# Mutations at the interface of a minibinder with inosine-5′-monophosphate dehydrogenase

The target was a sequence from bacterial inosine-5′-monophosphate dehydrogenase, an enzyme of guanine nucleotide synthesis. Its binding site included a strand running through L80, I81 and V82. Around this lay a helix bearing S91, A94, M95 and K98, and further strands presenting M45, V47 and V107.

Target sequence: MRVRDVMAGKSRAVHTIDARQTAEDAIVRMTEQQASALIVMDGDMPVGIFTERDVLRCHVAWRDRLFREMPLKEAMTDNLIVAQLDDLVSSAMAMMIKADIRHLPVVRDGRIDGMLTISDLVKHHVGELTAELHYLQEYITDLQDAVHD

The starting minibinder, 67 residues long, met this site with a helix, two strands and their loops.

Starting sequence: GPETPPERLARFMRETRERYEAQGGEIAKVQVISRKRREDDDDPDDYEYEFRAYPLEEFEGVERANR

Backbone model:
Amino acid sequence: MRVRDVMAGKSRAVHTIDARQTAEDAIVRMTEQQASALIVMDGDMPVGIFTERDVLRCHVAWRDRLFREMPLKEAMTDNLIVAQLDDLVSSAMAMMIKADIRHLPVVRDGRIDGMLTISDLVKHHVGELTAELHYLQEYITDLQDAVHD
Amino acid sequence: GPETPPERLARFMRETRERYEAQGGEIAKVQVISRKRREDDDDPDDYEYEFRAYPLEEFEGVERANR
Repeated sequence: MRVRDVMAGKSRAVHTIDARQTAEDAIVRMTEQQASALIVMDGDMPVGIFTERDVLRCHVAWRDRLFREMPLKEAMTDNLIVAQLDDLVSSAMAMMIKADIRHLPVVRDGRIDGMLTISDLVKHHVGELTAELHYLQEYITDLQDAVHD
Repeated sequence: GPETPPERLARFMRETRERYEAQGGEIAKVQVISRKRREDDDDPDDYEYEFRAYPLEEFEGVERANR
């Protein structure tokens, strides 16, 4: 199973924000878009990521500063770990667990083309379990019908 | 024309995948690092980008990444 298989069942929309904006702008956008993370962009390139964890970190680290006074260049996480569509899901999961990553941007042709999250992995596993349950239910029904005859 | 930053990332990721797969390895972890090129340059393209790749089996803790 490859990252592209998980991405096929979800929106490819990625929520972004300009690097010249503030942490307050990011928080407002995250709330308006119901997004737990934004990719911080300078033109066509990602320069960082801003997440709910970053909100907490910034609040604790700069207790006396207002979010509207925090440039995203200072507030963001500026070391991105990314995935490709052809990566194995198992490898992506292992990396996310080992590095405590909740958001893994997906890159195609050098551009952000989606985001892999823990929720996406959970939804995928639930879907597989549901399909297995339906298969087993049909199998049991077929066995019951054979006994009845 | 000159290679843009997204084109550089695409080439880096392709070449890294090819190299790693030729050695029988799994896909490397790819890290994108950005640094401001010049303080006095207001150009939107004033960032320099560094790309790094790590073998998955040689993972080491990454401080403040994608959290």

All structures and binding effects described here were computed, not measured. Each design was made from the best design so far and compared with it.

## 1. N66E

N66E left predicted binding essentially unchanged and was not kept. In the binder's C-terminal loop, asparagine had rested against target L80, I81 and I101 and hydrogen-bonded to the backbone of I81 and H103. Glutamate made no lasting contact, so those interactions appeared dispensable.

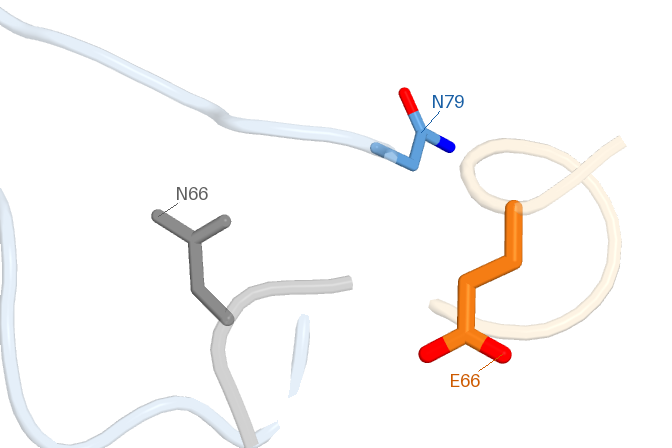
N66E near target N79, with the earlier binder overlaid on the new pose; the old side chain is gray, the new one orange and the target blue. Dashes in these pictures mark polar contacts in a single prediction; the text goes by what most predictions agree on, which may be fewer bonds.

## 2. P6I

The P6I design ranked about level and was set aside. Proline in the binder's first helix lay against target D44, M45 and R111. Isoleucine kept these neighbors and also reached G110, without evident benefit.

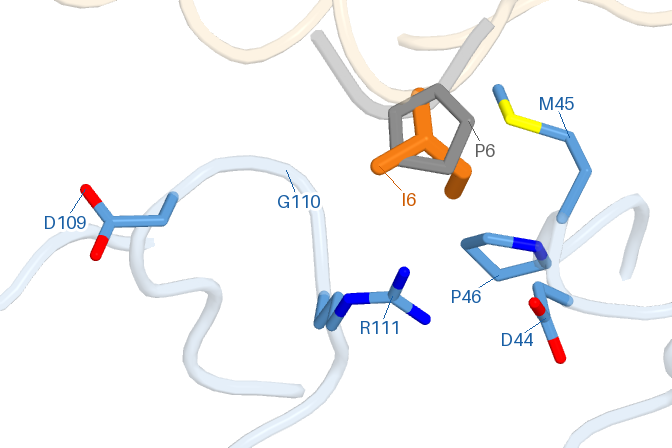
P6I beside target D44, M45, G110 and R111.

## 3. M13H

M13H gave a poorer predicted binder and was discarded. Methionine had extended from the first helix to target Q84 and V107, whereas the histidine variant could not be placed reliably. A rigid, polar ring may be a poor substitute for a flexible, nonpolar chain beside valine.

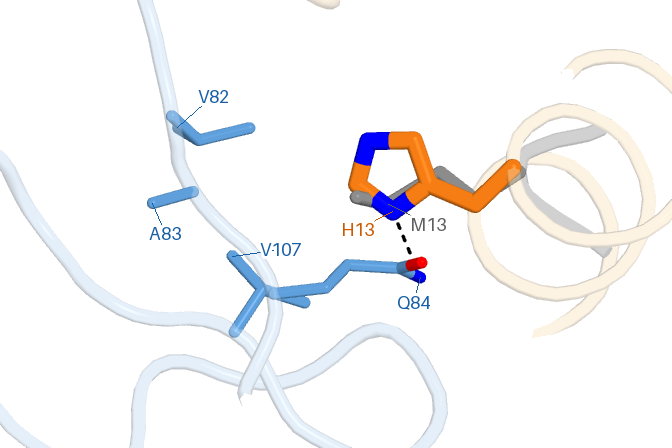
M13H with target Q84 and V107.

## 4. A65R

A65R was predicted to impair binding severely and was dropped. The small alanine in the binder's C-terminal loop had fitted against target N79 and I81. With arginine, no dependable pose emerged. Crowding was a possible cause, but there were no contacts from which to confirm it.

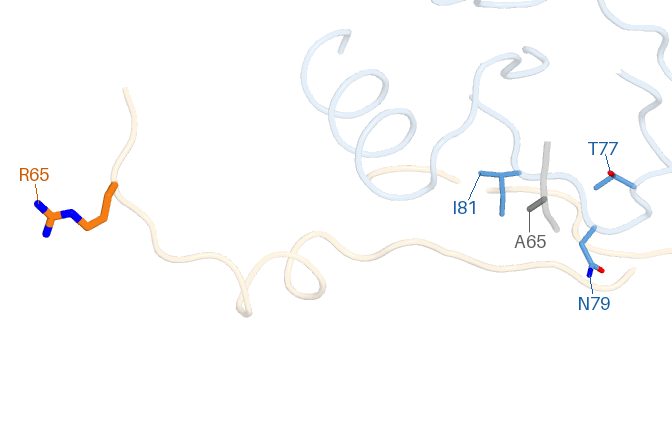
A65R overlaid on the earlier pose, near target T77, N79 and I81.

## 5. A10S and K36H

Together, A10S and K36H were computed to be neutral, and neither was retained. Serine in the first helix touched target D109 as alanine had. On the first strand, histidine met target K73 where lysine had lacked a steady partner, while binder E26 lost its hydrogen bond to target S91. Gains and losses may have canceled.

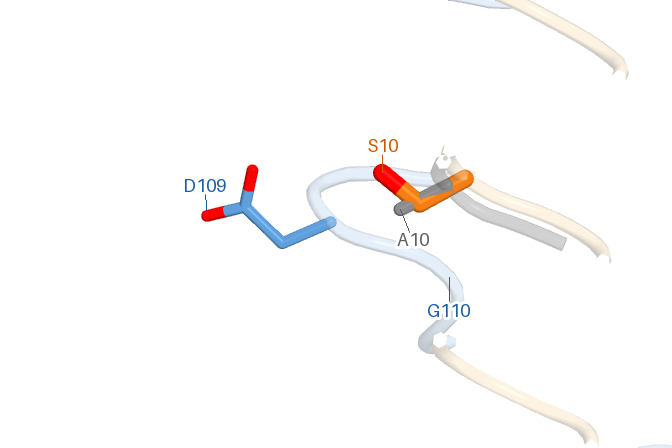
A10S next to target D109 and G110.

## 6. M13D

With M13D, the design ranked far lower and was rejected. Methionine's contacts with target Q84 and V107 gave way to an uncertain pose. Aspartate is short, charged and costly to strip of water, so this result, like the one for histidine, suggested a need for nonpolar character.

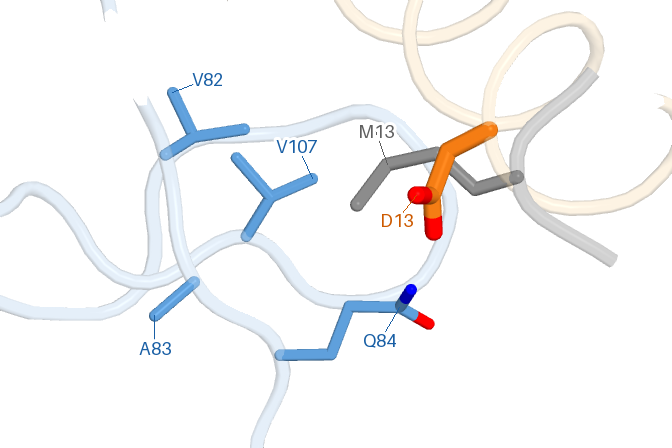
M13D overlaid on the earlier pose, near target Q84 and V107.

## 7. L56M

L56M made little difference to predicted binding and was not adopted. Leucine in this binder loop had leaned on target S91 and M95. Methionine touched A94 and M95 and formed a hydrogen bond to K98 through its backbone. The target helix seemed to accept either nonpolar chain.

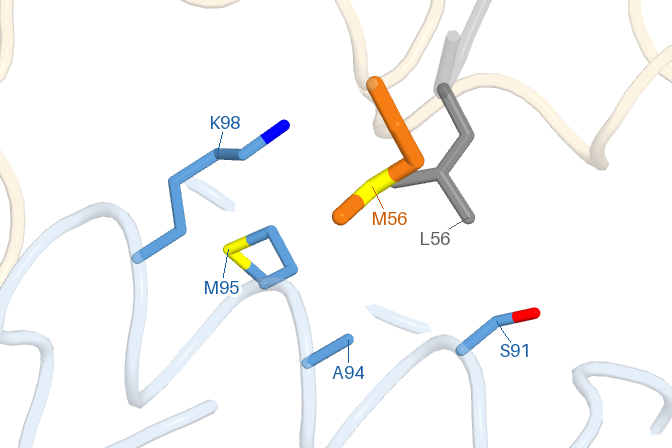
L56M along target S91, A94, M95 and K98.

## 8. M13L

M13L was computed to be neither favorable nor unfavorable, so methionine stayed. Leucine preserved the contact with target Q84 but not that with V107. Given the histidine and aspartate results, a nonpolar side chain probably mattered more here than reaching V107.

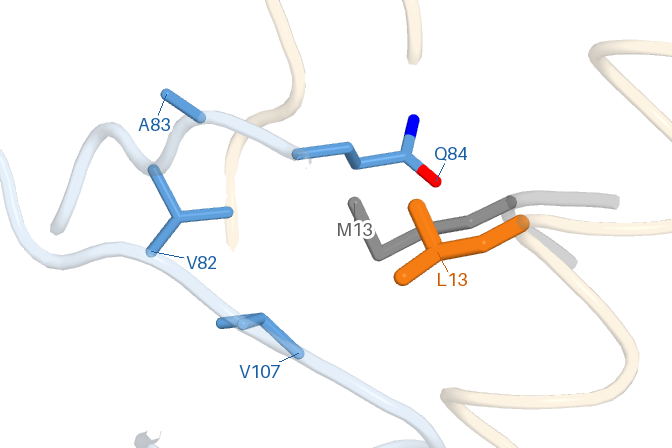
M13L facing target Q84 and V107.

## 9. K29G

K29G was predicted to stabilize the complex, and this became the best design so far. Lysine on the binder's first strand had lain against target I81 and M95, which glycine only grazed. Other contacts appeared, however: binder A28 met target M95, binder V62 met target I81, and binder E26 met target L88. Removing a long, charged chain from a nonpolar patch may have let the surrounding residues settle closer.

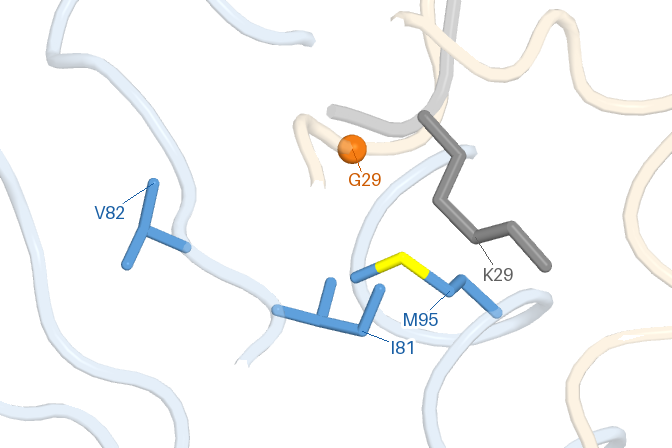
K29G near target I81, V82 and M95.

## 10. V32A

V32A was computed to be unfavorable and was abandoned. This first-strand position kept its backbone hydrogen bond to target L80, but binder Y49 lost a hydrogen bond to target D42, and binder V62 left target I81. Alanine favors strands less than valine does and fills less space, which may have loosened the fit.

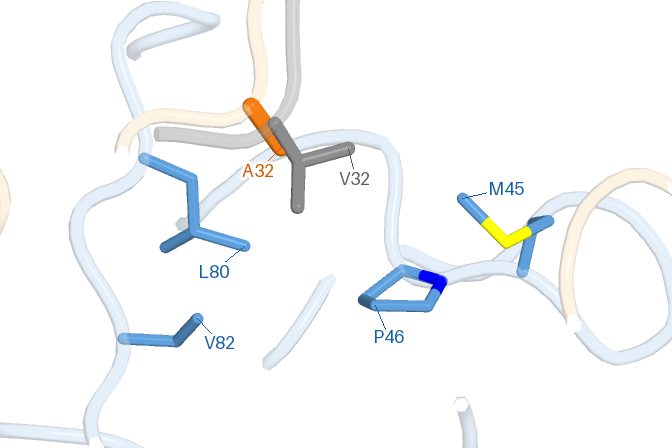
V32A among target M45, P46, L80 and V82.

## 11. V32I and D46S

Combining V32I with D46S produced a better predicted binder, and both mutations were carried forward. Isoleucine maintained the backbone bond to target L80 and added packing against V82. Binder loop position 46 had no steady target contact as either aspartate or serine. Fuller nonpolar packing would agree with the alanine result, but neither mutation was tested alone.

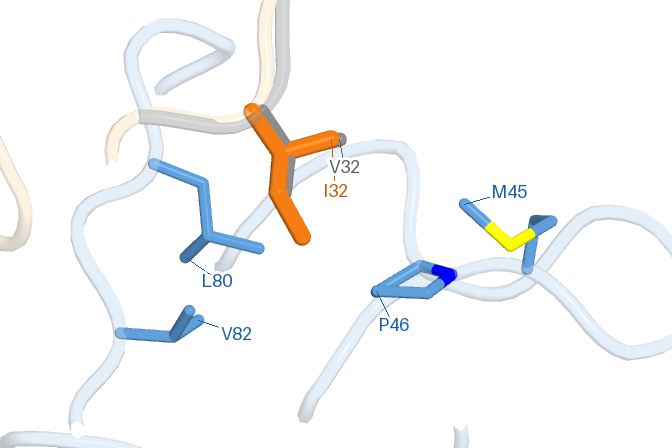
V32I among target M45, P46, L80 and V82.

## 12. Y49F

Y49F had no clear effect on predicted binding, and tyrosine was retained. On the binder's second strand, both rings covered target M45 and V47. The hydroxyl group therefore seemed to contribute little.

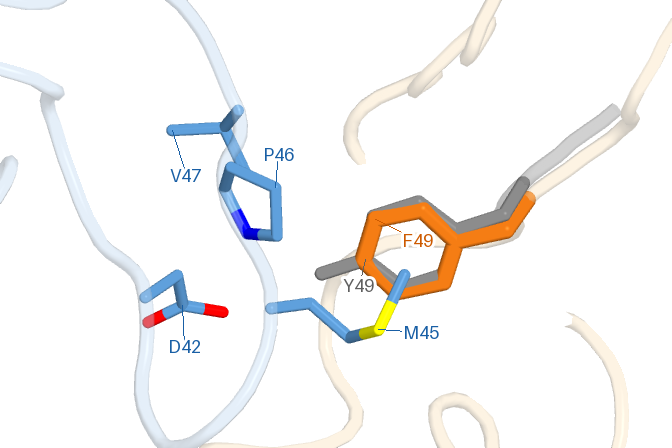
Y49F beside target D42, M45 and V47.

## 13. A28Y

The A28Y design ranked much the same and went no further. Alanine on the first strand had packed against target M95, while the larger tyrosine only brushed Q84 and M95. Binder L56 and E60 gained contact with target K98, but binder E26 lost its salt bridge to target R2. The extra bulk apparently rearranged contacts without net gain.

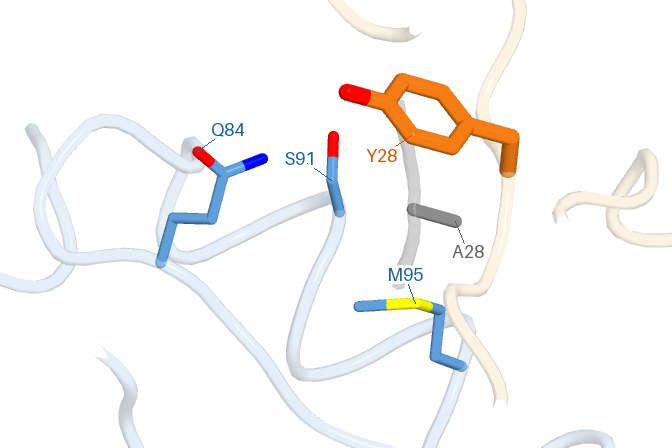
A28Y near target Q84, S91 and M95.

## 14. F59L

F59L was predicted to improve binding and joined the best design so far. Phenylalanine in this binder loop had touched target M95, K98 and A99, with a backbone hydrogen bond to K98. Leucine instead sat against A94, M95 and K98. Binder Y54 and V62 also reached target M95, and binder A28 reached target S91. The smaller side chain may have allowed closer packing around the helix, outweighing the few contacts lost.

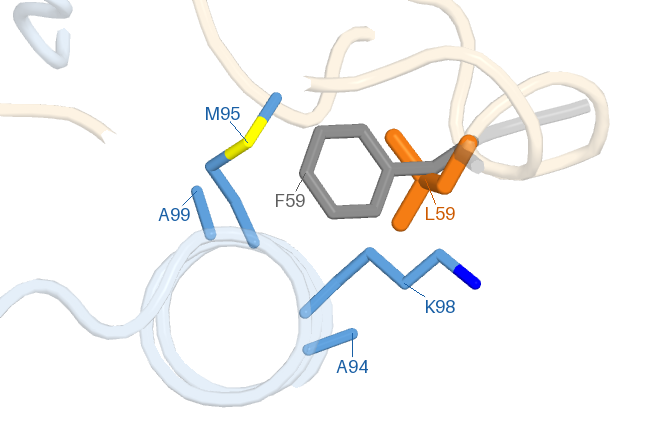
F59L along target A94, M95, K98 and A99.

## 15. V30P

V30P was predicted to destabilize the complex greatly and was not kept. Valine on the first strand had formed a backbone hydrogen bond with target V82; proline scarcely touched V82 or Q84. Proline lacks an amide hydrogen and restricts the backbone, so it probably disrupted pairing between the binder and target strands.

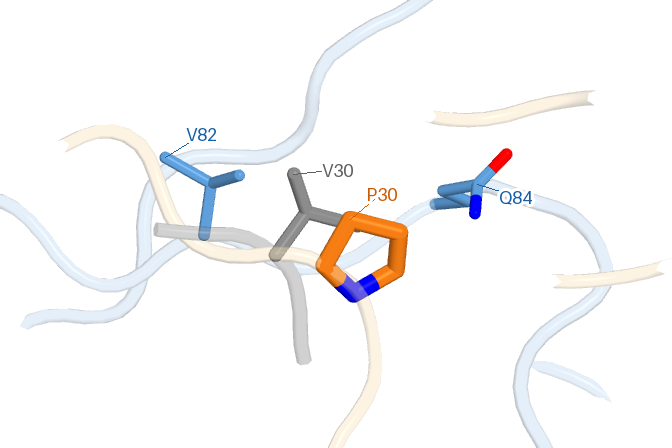
V30P opposite target V82 and Q84.

## 16. Y47L and L59I

With Y47L and L59I, the ranking hardly moved, and neither was carried forward. Leucine on the second strand kept tyrosine's contacts with target D42 and V47. Isoleucine in the loop likewise kept those with target A94, M95 and K98. Aliphatic side chains seemed adequate at both positions, at least in combination.

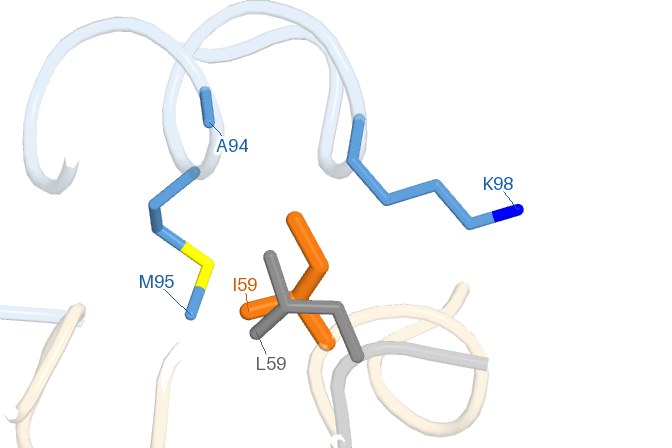
L59I against target A94, M95 and K98.

## 17. A65K

A65K gave a comparable predicted binder and was not adopted. Lysine lost alanine's contact with target N79 but kept those with I81 and I101, along with a backbone hydrogen bond to A99. Neither length nor positive charge alone could thus explain the arginine result, although the binder had changed in the meantime.

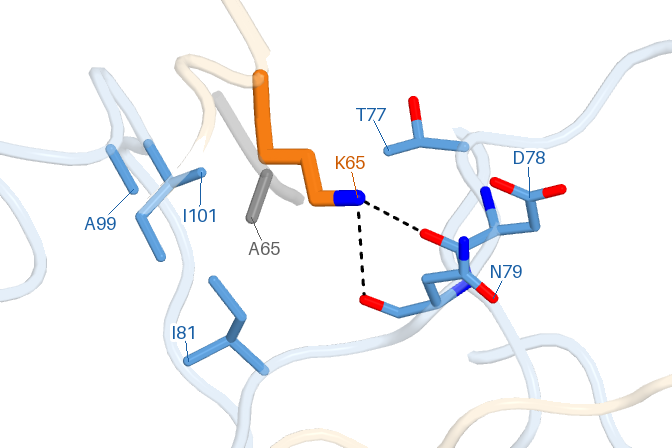
A65K near target N79, I81, A99 and I101.

## The resulting design

The best design overall carried K29G, V32I, D46S and F59L. It ranked far higher than the starting design, and its interface was predicted with confidence.

Final sequence: GPETPPERLARFMRETRERYEAQGGEIAGVQIISRKRREDDDDPDSYEYEFRAYPLEELEGVERANR

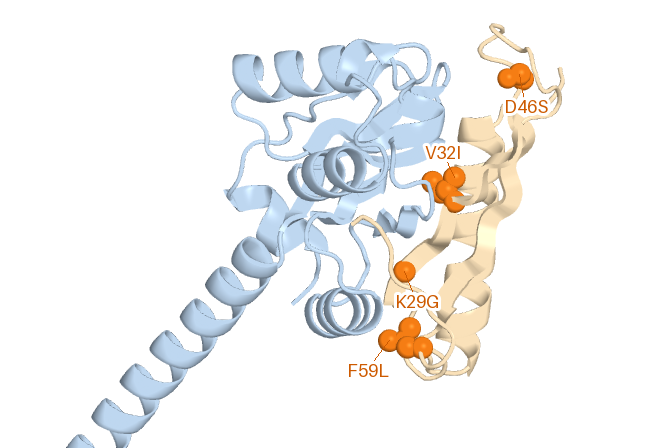
The final complex, with the target pale blue, the binder pale orange and the mutated side chains as orange spheres.

## What the target wants from a binder

The predictions favored a binder strand paired with the target's own, through backbone hydrogen bonds from binder positions 30 and 32 to target V82 and L80. Valine served at 30, and a branched nonpolar residue at 32, where isoleucine appeared in the best design. Between them, glycine at 29 was preferred to lysine.

Nonpolar packing supported this pairing. Binder position 59 favored leucine over phenylalanine against the target helix around M95, and tolerated isoleucine. Binder position 13 accepted methionine or leucine beside target Q84, and either tyrosine or phenylalanine at 49 covered target M45 and V47.

The predictions argued against proline at binder position 30, alanine at 32, histidine or aspartate at 13, and arginine at 65, although lysine was tolerated there in a later design. Adding bulk at 6 or 28 brought no computed advantage.